Redesigning a minibinder against an Ilyobacter excinuclease ABC C subunit domain protein

The surface that the binder covered was mostly helical, with a few strand and loop residues alongside, and it was rich in arginine and lysine. It belonged to the excinuclease ABC C subunit domain protein from Ilyobacter, and the binder was a helical miniprotein of 89 residues. Every structure and binding effect described here was computed, not measured.

Target sequence: MGKKVPYYIYILRCQDNSLYTGIARDWQKRYIEHLEGRGAKYTRSHKPIGIEGVWEAFGRAEACKVEYFVKSFRKNKKELFLIEDEMLVKEVFQRLQVEIKKEKIILSKI

Starting binder: QEAFLFKLINDEDFMDSVVLSAIDDAREQMEELGVTDLKAYVSANLESLQETVFREMFVEAPGISAETLNKNSGEVKRRFNIYLADYFQ

Predicted starting complex, target first:
Amino acid sequence: MGKKVPYYIYILRCQDNSLYTGIARDWQKRYIEHLEGRGAKYTRSHKPIGIEGVWEAFGRAEACKVEYFVKSFRKNKKELFLIEDEMLVKEVFQRLQVEIKKEKIILSKI
Amino acid sequence: QEAFLFKLINDEDFMDSVVLSAIDDAREQMEELGVTDLKAYVSANLESLQETVFREMFVEAPGISAETLNKNSGEVKRRFNIYLADYFQ
């Protein structure tokens, strides 16, 4: 039983143009929870308007390291992680020795 | 070590992540068991859910020693339970 379950790091765009970073086992379900006001305290008062980045890590501890790393930066650096393909992947590998993979964001159409 | 631990447990965003991760664990366990009442399940399994997320999100991730976590476990649990109660509001 040594296999790690995938865990995801995600970044939301909020209504006030702020960014929220979080982790989840199922990022699509978690995004819906945020939209419905059942997510984090921050996103209940700063309503999300979109999910702008998702990355897969191999384990919750690894995802948590990445989450803490991302949260340590100012907004302008977080914006670069969203714009520059693979920048977060490269920096996380170099700085944390953690592998992550950028996910395609495919949301169900209602 | 302790100063860093207390910074983490006073960080609202971090503690929300810890609580949401425990909820993820609970939902996965409930699906496997065929149970449906999340609040009841979390209440009945609180200590085991806390033990898992605390190890992974305090010790393994940011490097708080297990000894430091165990010494302060009462306060860490108290903070967790405040955010858990807020989640269920």
């Amino acid at each position: 039983m040594g296999k790690k379950v995938p865990y995801y790091i995600y970044i939301l765009r909020c209504q006030d143009n702020s960014l929220y970073t979080g982790i989840a086992r199922d990022w699509q379900k978690r995004y819906i929870e945020h939209l419905e006001g059942r997510g984090a305290k921050y996103t209940r008062s700063h309503k999300p308007i979109g999910i702008e980045g998702v990355w897969e890590a191999f384990g919750r501890a690894e995802a948590c390291k990445v989450e803490y790393f991302v949260k340590s930066f100012r907004k302008n650096k977080k914006e670069l992680f969203l714009i520059e393909d693979e920048m977060l992947v490269k920096e996380v590998f170099q700085r944390l020795q953690v592998e992550i993979k950028k996910e395609k964001i495919i949301l169900s159409k209602i | 070590q302790e100063a860093f631990l207390f910074k983490l447990i006073n960080d609202e965003d971090f503690m929300d992540s810890v609580v949401l991760s425990a909820i993820d664990d609970a939902r996965e366990q409930m699906e496997e068991l065929g149970v449906t009442d999340l609040k009841a399940y979390v209440s009945a399994n609180l200590e085991s859910l806390q033990e898992t997320v605390f190890r992974e999100m305090f010790v393994e991730a940011p490097g708080i020693s297990a000894e430091t976590l165990n010494k302060n476990s009462g306060e860490v649990k108290r903070r967790f339970n405040i955010y858990l109660a807020d989640y269920f509001q």

The binder's second helix made most of the starting contacts, while its third helix lay against target Arg60, Ala61 and Cys64 and its first reached target Tyr68. Each round made substitutions in the incumbent, the best design up to that point, and was judged against it.

Round 1. Aspartate went in place of Glu12, a residue of the binder's second helix that rested against target Lys41 and formed a salt bridge with it. With this substitution, the binder appeared to match the incumbent in predicted binding, and Glu12 stayed. The shorter side chain gave up the packing but kept the salt bridge, which suggested that the extra methylene mattered little.

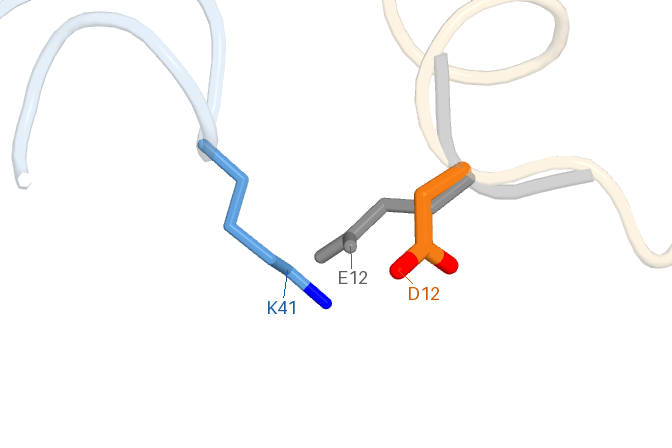
Aspartate in place of binder Glu12 beside target Lys41, with the old side chain gray, the new one orange and the target's residues blue. Only one of the repeated predictions is pictured each time, with dashes for its possible hydrogen bonds; the text follows the consensus of the predictions, so the two can differ.

Round 2. The binder received tyrosine in place of Leu8 in the first helix and aspartate in place of Glu28 in the second. Leu8 had leaned on target Tyr68, and Glu28 had paired with target Arg25. When both were made, predicted binding stayed put, and neither was kept. Each new residue preserved its predecessor's contact. Target Tyr68 lost binder Phe4 but gained packing from Phe14 and Pro62 and a hydrogen bond from the Met57 backbone, apparently an even trade.

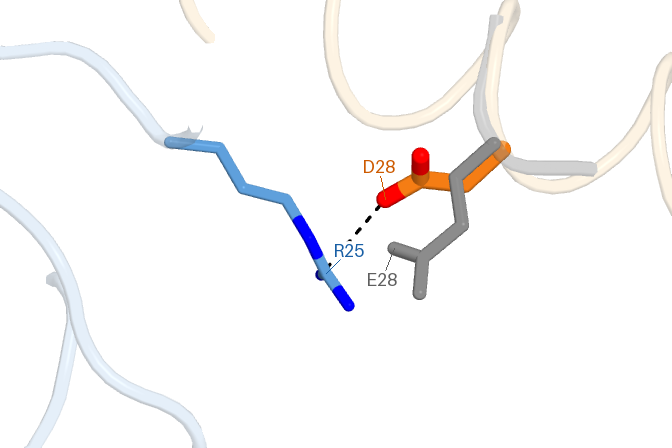
Aspartate in place of binder Glu28, with target Arg25.

Round 3. Histidine went in place of binder Asp24 in the second helix, and leucine in place of Glu60 in the third. Asp24 had hydrogen-bonded to target Tyr7 and the backbone of Arg25, packed against Arg25 and formed a salt bridge with Arg30. Glu60 had only grazed target Ala61 and Lys65. The computed verdict was strongly destabilizing for binding, and the pair was dropped. Leu60 settled against target Ala61, but His24 held no steady contact and binder Met57 came off target Arg60. The ring may have been too bulky for position 24, though its effect was not isolated.

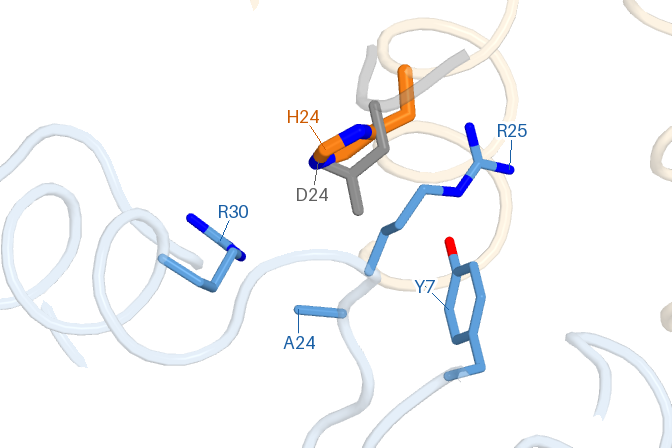
Histidine in place of binder Asp24, with target Tyr7, Ala24, Arg25 and Arg30.

Round 4. The binder took tyrosine in place of Phe14, which had packed against target Cys64 from the second helix, and tryptophan in place of Val53, which had brushed target Arg60 from the third. Against this target, the variant was predicted to be a worse binder than the incumbent, and it was set aside. Tyr14 lay on target Tyr68 instead, while Trp53 still hardly reached Arg60. Binder Asp24 lost its hydrogen bond to target Tyr7, and binder Met57 and Ala61 lost their packing on target Arg60 and Ala61, respectively. Either larger side chain could have nudged the helices out of position.

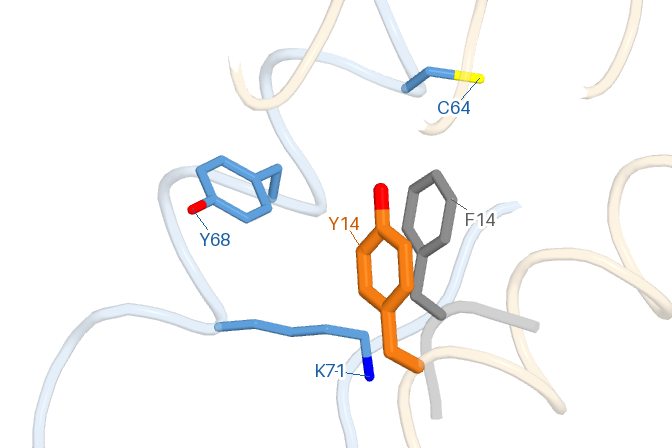
Tyrosine in place of binder Phe14, with target Cys64, Tyr68 and Lys71.

Round 5. Alanine went in place of binder Leu20 in the second helix, and aspartate in place of Glu56 in the third. Leu20 had lain against target Arg30 and Ala40, its backbone hydrogen-bonded to Arg30, and Glu56 had packed and paired with target Arg60. The bottom line was essentially unaffected binding in the prediction, so the incumbent stood. Asp56 kept both interactions with Arg60, whereas Ala20 scarcely met Arg30. Also lost were binder Glu12's packing on target Lys41, the Ser21 backbone's bond to target Arg60 and Asp24's salt bridge to target Arg30. The substitutions could have been harmless individually or could have cancelled.

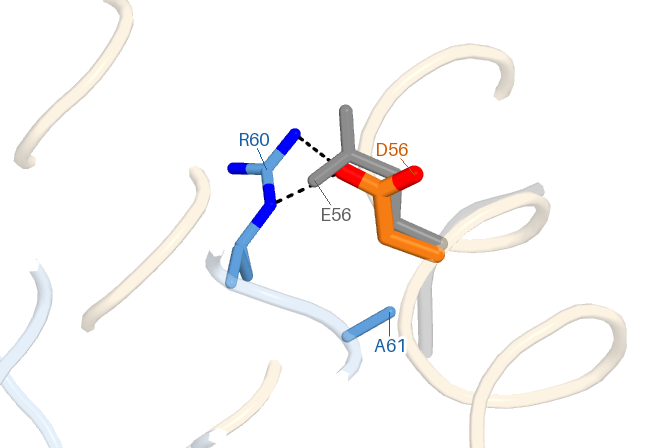
Aspartate in place of binder Glu56, with target Arg60 and Ala61.

Round 6. The binder received alanine in place of Phe14, its contact with target Cys64, and isoleucine in place of Asp24, its link to target Tyr7, Arg25 and Arg30. Owing to these substitutions, the modelled interaction was undermined, and neither was carried forward. Ala14 only skimmed target Tyr68, as Ile24 did target Tyr7, Ile23 and Ala24. Binder Glu12 stopped packing on target Lys41, and the Leu20 backbone lost its bond to target Arg30. The missing aromatic ring, a branched hydrophobe in polar surroundings, or both could have been responsible.

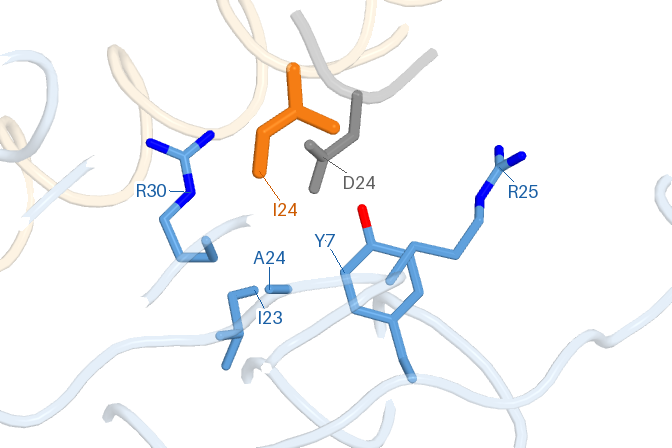
Isoleucine in place of binder Asp24, with target Tyr7, Ile23, Ala24, Arg25 and Arg30.

Round 7. Aspartate in place of binder Glu56, the salt-bridge partner of target Arg60, was now tried alone. With it, the binder was predicted to outbind the incumbent, and the variant took over. Asp56 retained the packing and salt bridge with Arg60 and also touched target Ala61, while binder Val53 came to rest on Arg60. The shorter acid probably let the third helix sit closer. By comparison, Ala20 seemed to have cancelled this benefit in round 5.

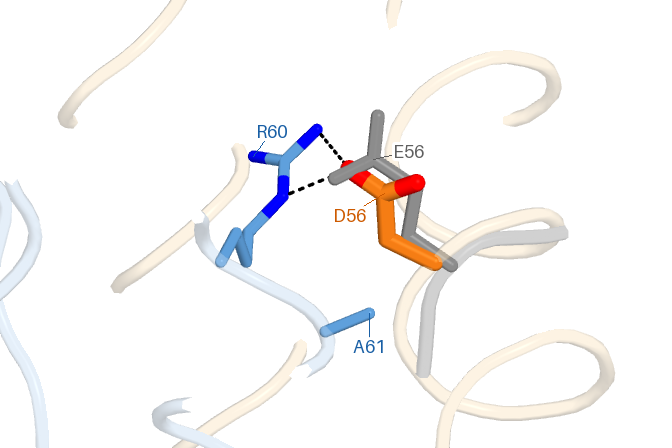
Aspartate in place of binder Glu56, beside target Arg60 and Ala61.

Round 8. Methionine went in place of binder Arg27, which had formed a salt bridge from the second helix to target Glu33, and alanine in place of Val53, now packed against target Arg60. When these were made, predicted binding went down, and both were discarded. Met27 made only glancing contact with target Lys29 and Glu33, and Ala53 with Arg60. The binder's Thr52 backbone gained a bond to Arg60 and its Ala61 reached target Lys65, but Ser21 lost a hydrogen bond to target Tyr7. Losing the charge pair or the valine's packing could each have explained the decline.

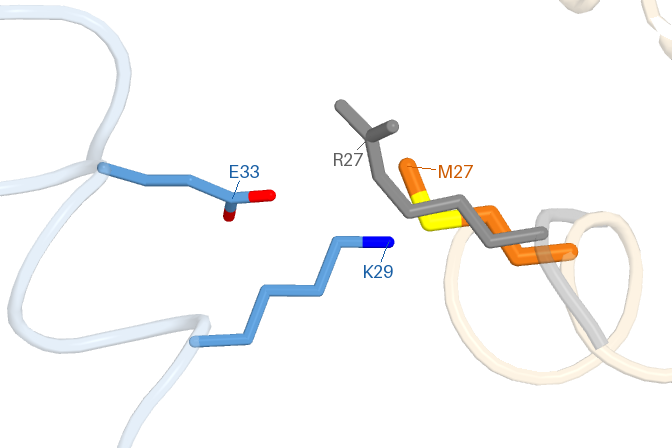
Methionine in place of binder Arg27, with target Lys29 and Glu33.

Round 9. The binder took methionine in place of Phe4, which had rested on target Tyr68 from the first helix, and tyrosine in place of Asp24, still engaged with target Tyr7, Arg25 and Arg30. The prediction judged the pair severely destabilizing for binding, and the incumbent remained. Met4 had no lasting contact. Tyr24 hydrogen-bonded to target Arg30 and packed against it and Glu33, but binder Asp16 lost its hold on target Ala40 and Lys41, and the Leu20 backbone lost its bond to Arg30. The large ring plausibly made its own contacts at the expense of the rest of the helix, although Met4 may have contributed.

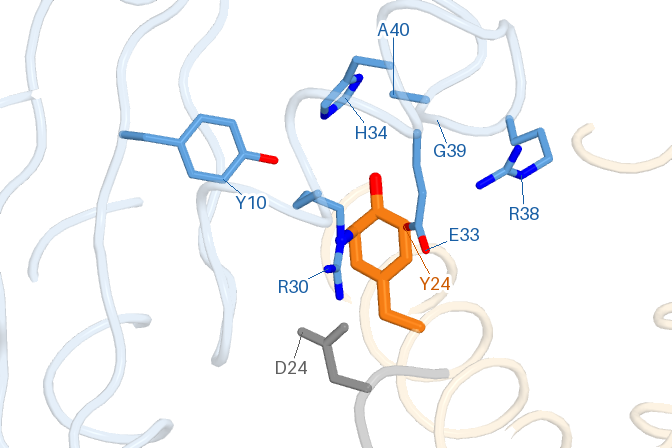
Tyrosine in place of binder Asp24, with target residues including Arg30, Glu33, His34 and Ala40.

Round 10. Phenylalanine went in place of binder Asp13 in the second helix, and tyrosine in place of Thr52 in the third. Both sites were peripheral, Asp13 brushing target Tyr42 and Lys71, and Thr52 target Arg60. Toward the target, the variant was computed to be about as good a binder as the incumbent, and it was not adopted. Phe13 packed against Tyr42, its backbone and binder Ser17 bonded to Lys71, and the Tyr52 backbone bonded to Arg60. Binder Glu12 lost its salt bridge to target Lys41, which perhaps offset these additions.

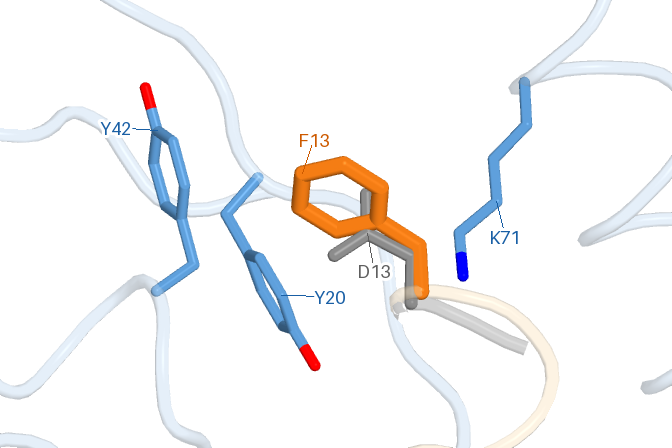
Phenylalanine in place of binder Asp13, with target Tyr20, Tyr42 and Lys71.

Round 11. The binder's second helix received glutamate in place of Asp16 and glycine in place of Asp24. Asp16 had packed against target Ala40 and hydrogen-bonded to the backbone of Lys41, while Asp24 had held target Tyr7, Arg25 and Arg30. Through these substitutions, the modelled interaction was reinforced, and both entered the incumbent. Glu16 kept the same contacts, and Gly24 merely grazed Arg30. Binder Asp25 and Glu31 gained salt bridges to target Arg25 and Lys29, respectively, and Phe14 replaced Phe4 on target Tyr68. Binder Leu20 lost its packing on Arg30, and Ser21 a hydrogen bond to target Arg60. Removing the side chain at 24 may have let the helix reseat so that other acids found partners, but the longer reach of Glu16 could also have helped.

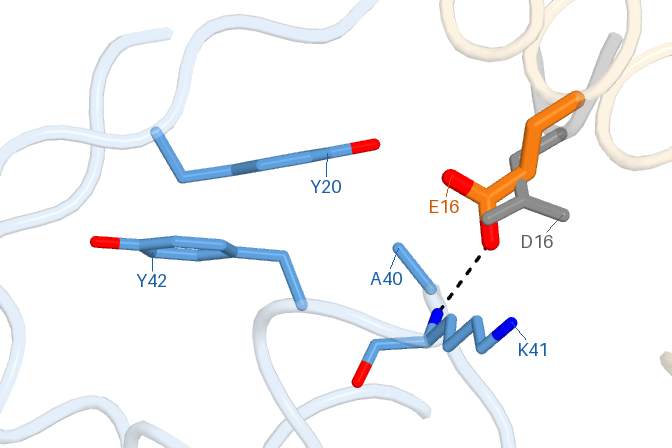
Glutamate in place of binder Asp16, with target Tyr20, Ala40, Lys41 and Tyr42.

Round 12. Glutamine went in place of both binder Thr52 and Val53, of which the first had skimmed target Arg60 and the second had packed against it. The upshot was much poorer predicted binding, and the variant was dropped. Gln52 remained marginal, while Gln53 hydrogen-bonded to Arg60. Binder Ser17 and Ser21 gained bonds to target Lys71 and Arg60, respectively, and Glu28 packed against target Arg25. These contacts did not explain so large a loss, though position 53 may have needed a compact nonpolar side chain.

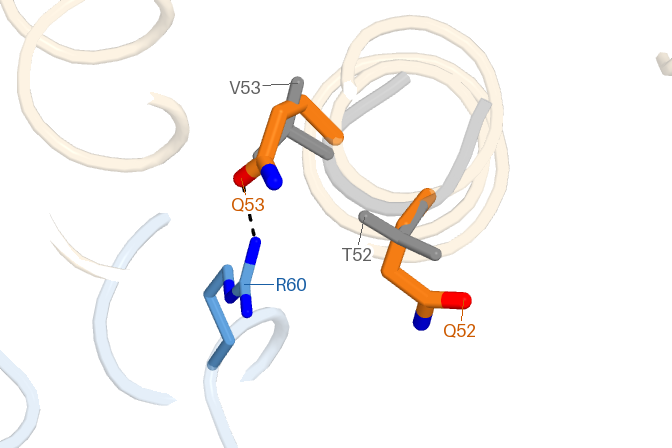
Glutamines in place of binder Val53 and Thr52, with target Arg60.

Round 13. The binder took glutamate in place of Ala3 in the first helix and lysine in place of Ile82 in the fourth. Neither old residue had steadily touched the target. With the two charges present, the binder was predicted to match the incumbent, which was retained. The new residues made no steady contact either, presumably the reason they mattered so little.

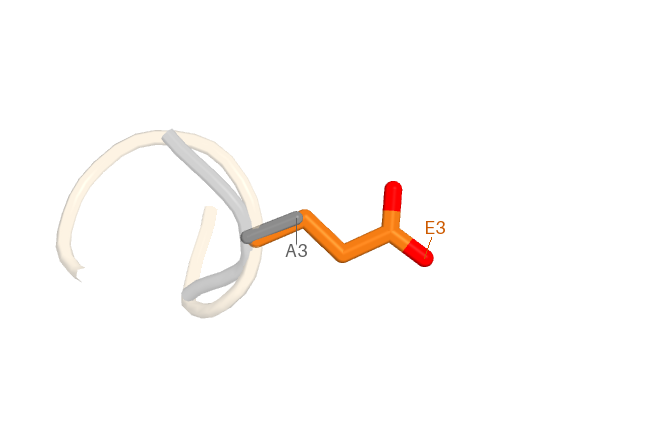
Glutamate in place of binder Ala3, with no target residue near enough to be drawn.

Round 14. Methionine went in place of binder Leu20, and lysine in place of Arg27. Leu20 had rested on target Ala40 with its backbone bonded to Arg30, and Arg27 had packed and paired with target Glu33, close to the like charge of Arg38. Once both were made, computed binding went down, and neither was kept. Met20 preserved its contacts and added packing on target Arg30 and Gly39, while Lys27 still held Glu33. The contacts offered no clear explanation, but the shape of leucine or the guanidinium of arginine may have mattered.

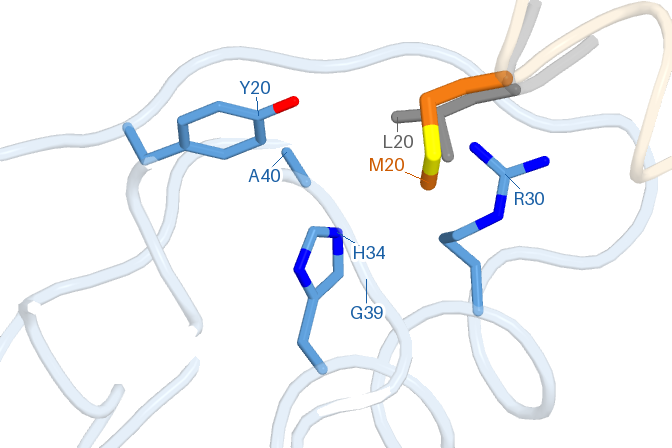
Methionine in place of binder Leu20, with target Tyr20, Arg30, His34, Gly39 and Ala40.

Round 15. The sole substitution was tyrosine in place of binder Ser21, a second-helix residue in light contact with target Tyr7, Ile23, Arg30 and Arg60. For this target, the variant was predicted to be a far worse binder than the incumbent, so serine stayed. The variant could not be placed on the target with confidence, leaving its contacts unknown. The serine was probably too closely surrounded for an aromatic ring to fit.

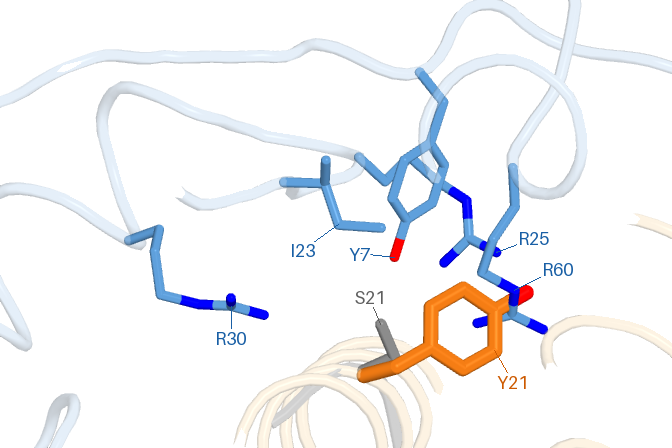
Tyrosine in place of binder Ser21, laid onto the earlier design's pose, with target Tyr7, Ile23, Arg25, Arg30 and Arg60.

Round 16. Arginine went in place of binder Glu28, the salt-bridge partner of target Arg25, and methionine in place of Pro62, a third-helix residue with no steady target contact. As a result, the predicted interaction was strengthened, and both were kept. Met62 packed against target Tyr68, and Arg28 lay against Arg25 despite their like charges. Binder Asp25 lost its salt bridge to Arg25, and Val53 its packing on target Arg60. The new hydrophobic contact was a plausible source of the gain, but arginines can also stack, and neither substitution was tested alone.

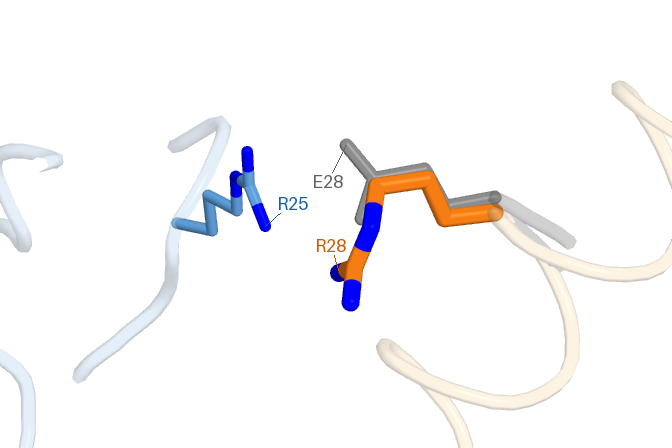
Arginine in place of binder Glu28, with target Arg25.

The design from round 16 was the best overall, carrying Glu16, Gly24, Arg28, Asp56 and Met62. It was predicted to bind far better than the starting design, and its interface was modelled with confidence.

Final binder: QEAFLFKLINDEDFMESVVLSAIGDARRQMEELGVTDLKAYVSANLESLQETVFRDMFVEAMGISAETLNKNSGEVKRRFNIYLADYFQ

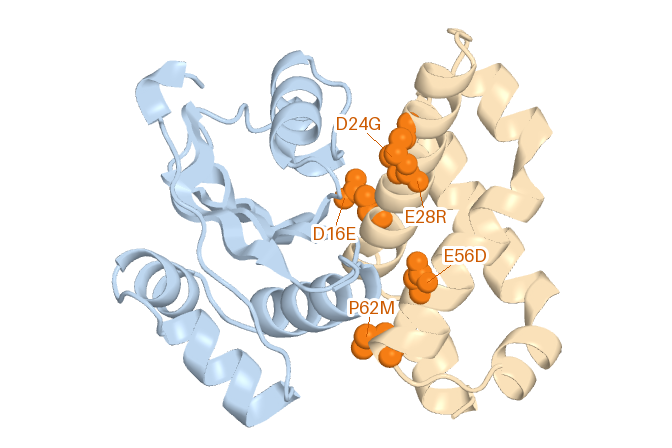
The whole final complex, with the target pale blue, the binder pale orange and the side chains that differ from the start as orange spheres.

The predictions favored a binder that met this basic surface with well-placed acids: Asp25 and Asp56 at target Arg60, Glu31 at target Lys29, and Glu16 at target Ala40 and the Lys41 backbone. Of these, only the preference for aspartate over glutamate at 56 was isolated. Binder Arg27 and Ser17 engaged target Glu33 and Glu67, respectively, and Leu20 covered target Ala40. The nonpolar binder residues Leu8, Phe14, Met57, Ala61 and Met62 covered the patch around target Cys64 and Tyr68.

The predictions also favored small residues at binder positions 21 and 24. Tyrosine at 21 was strongly disfavored by itself, and variants with histidine, isoleucine or tyrosine at 24 all lost ground. Replacing binder Phe14, Leu20, Arg27 or Val53 never gave a predicted gain, although these changes, like those at 24, always came in pairs. The main thing to avoid was added bulk in the middle of the second helix, even where the larger side chain made contacts of its own.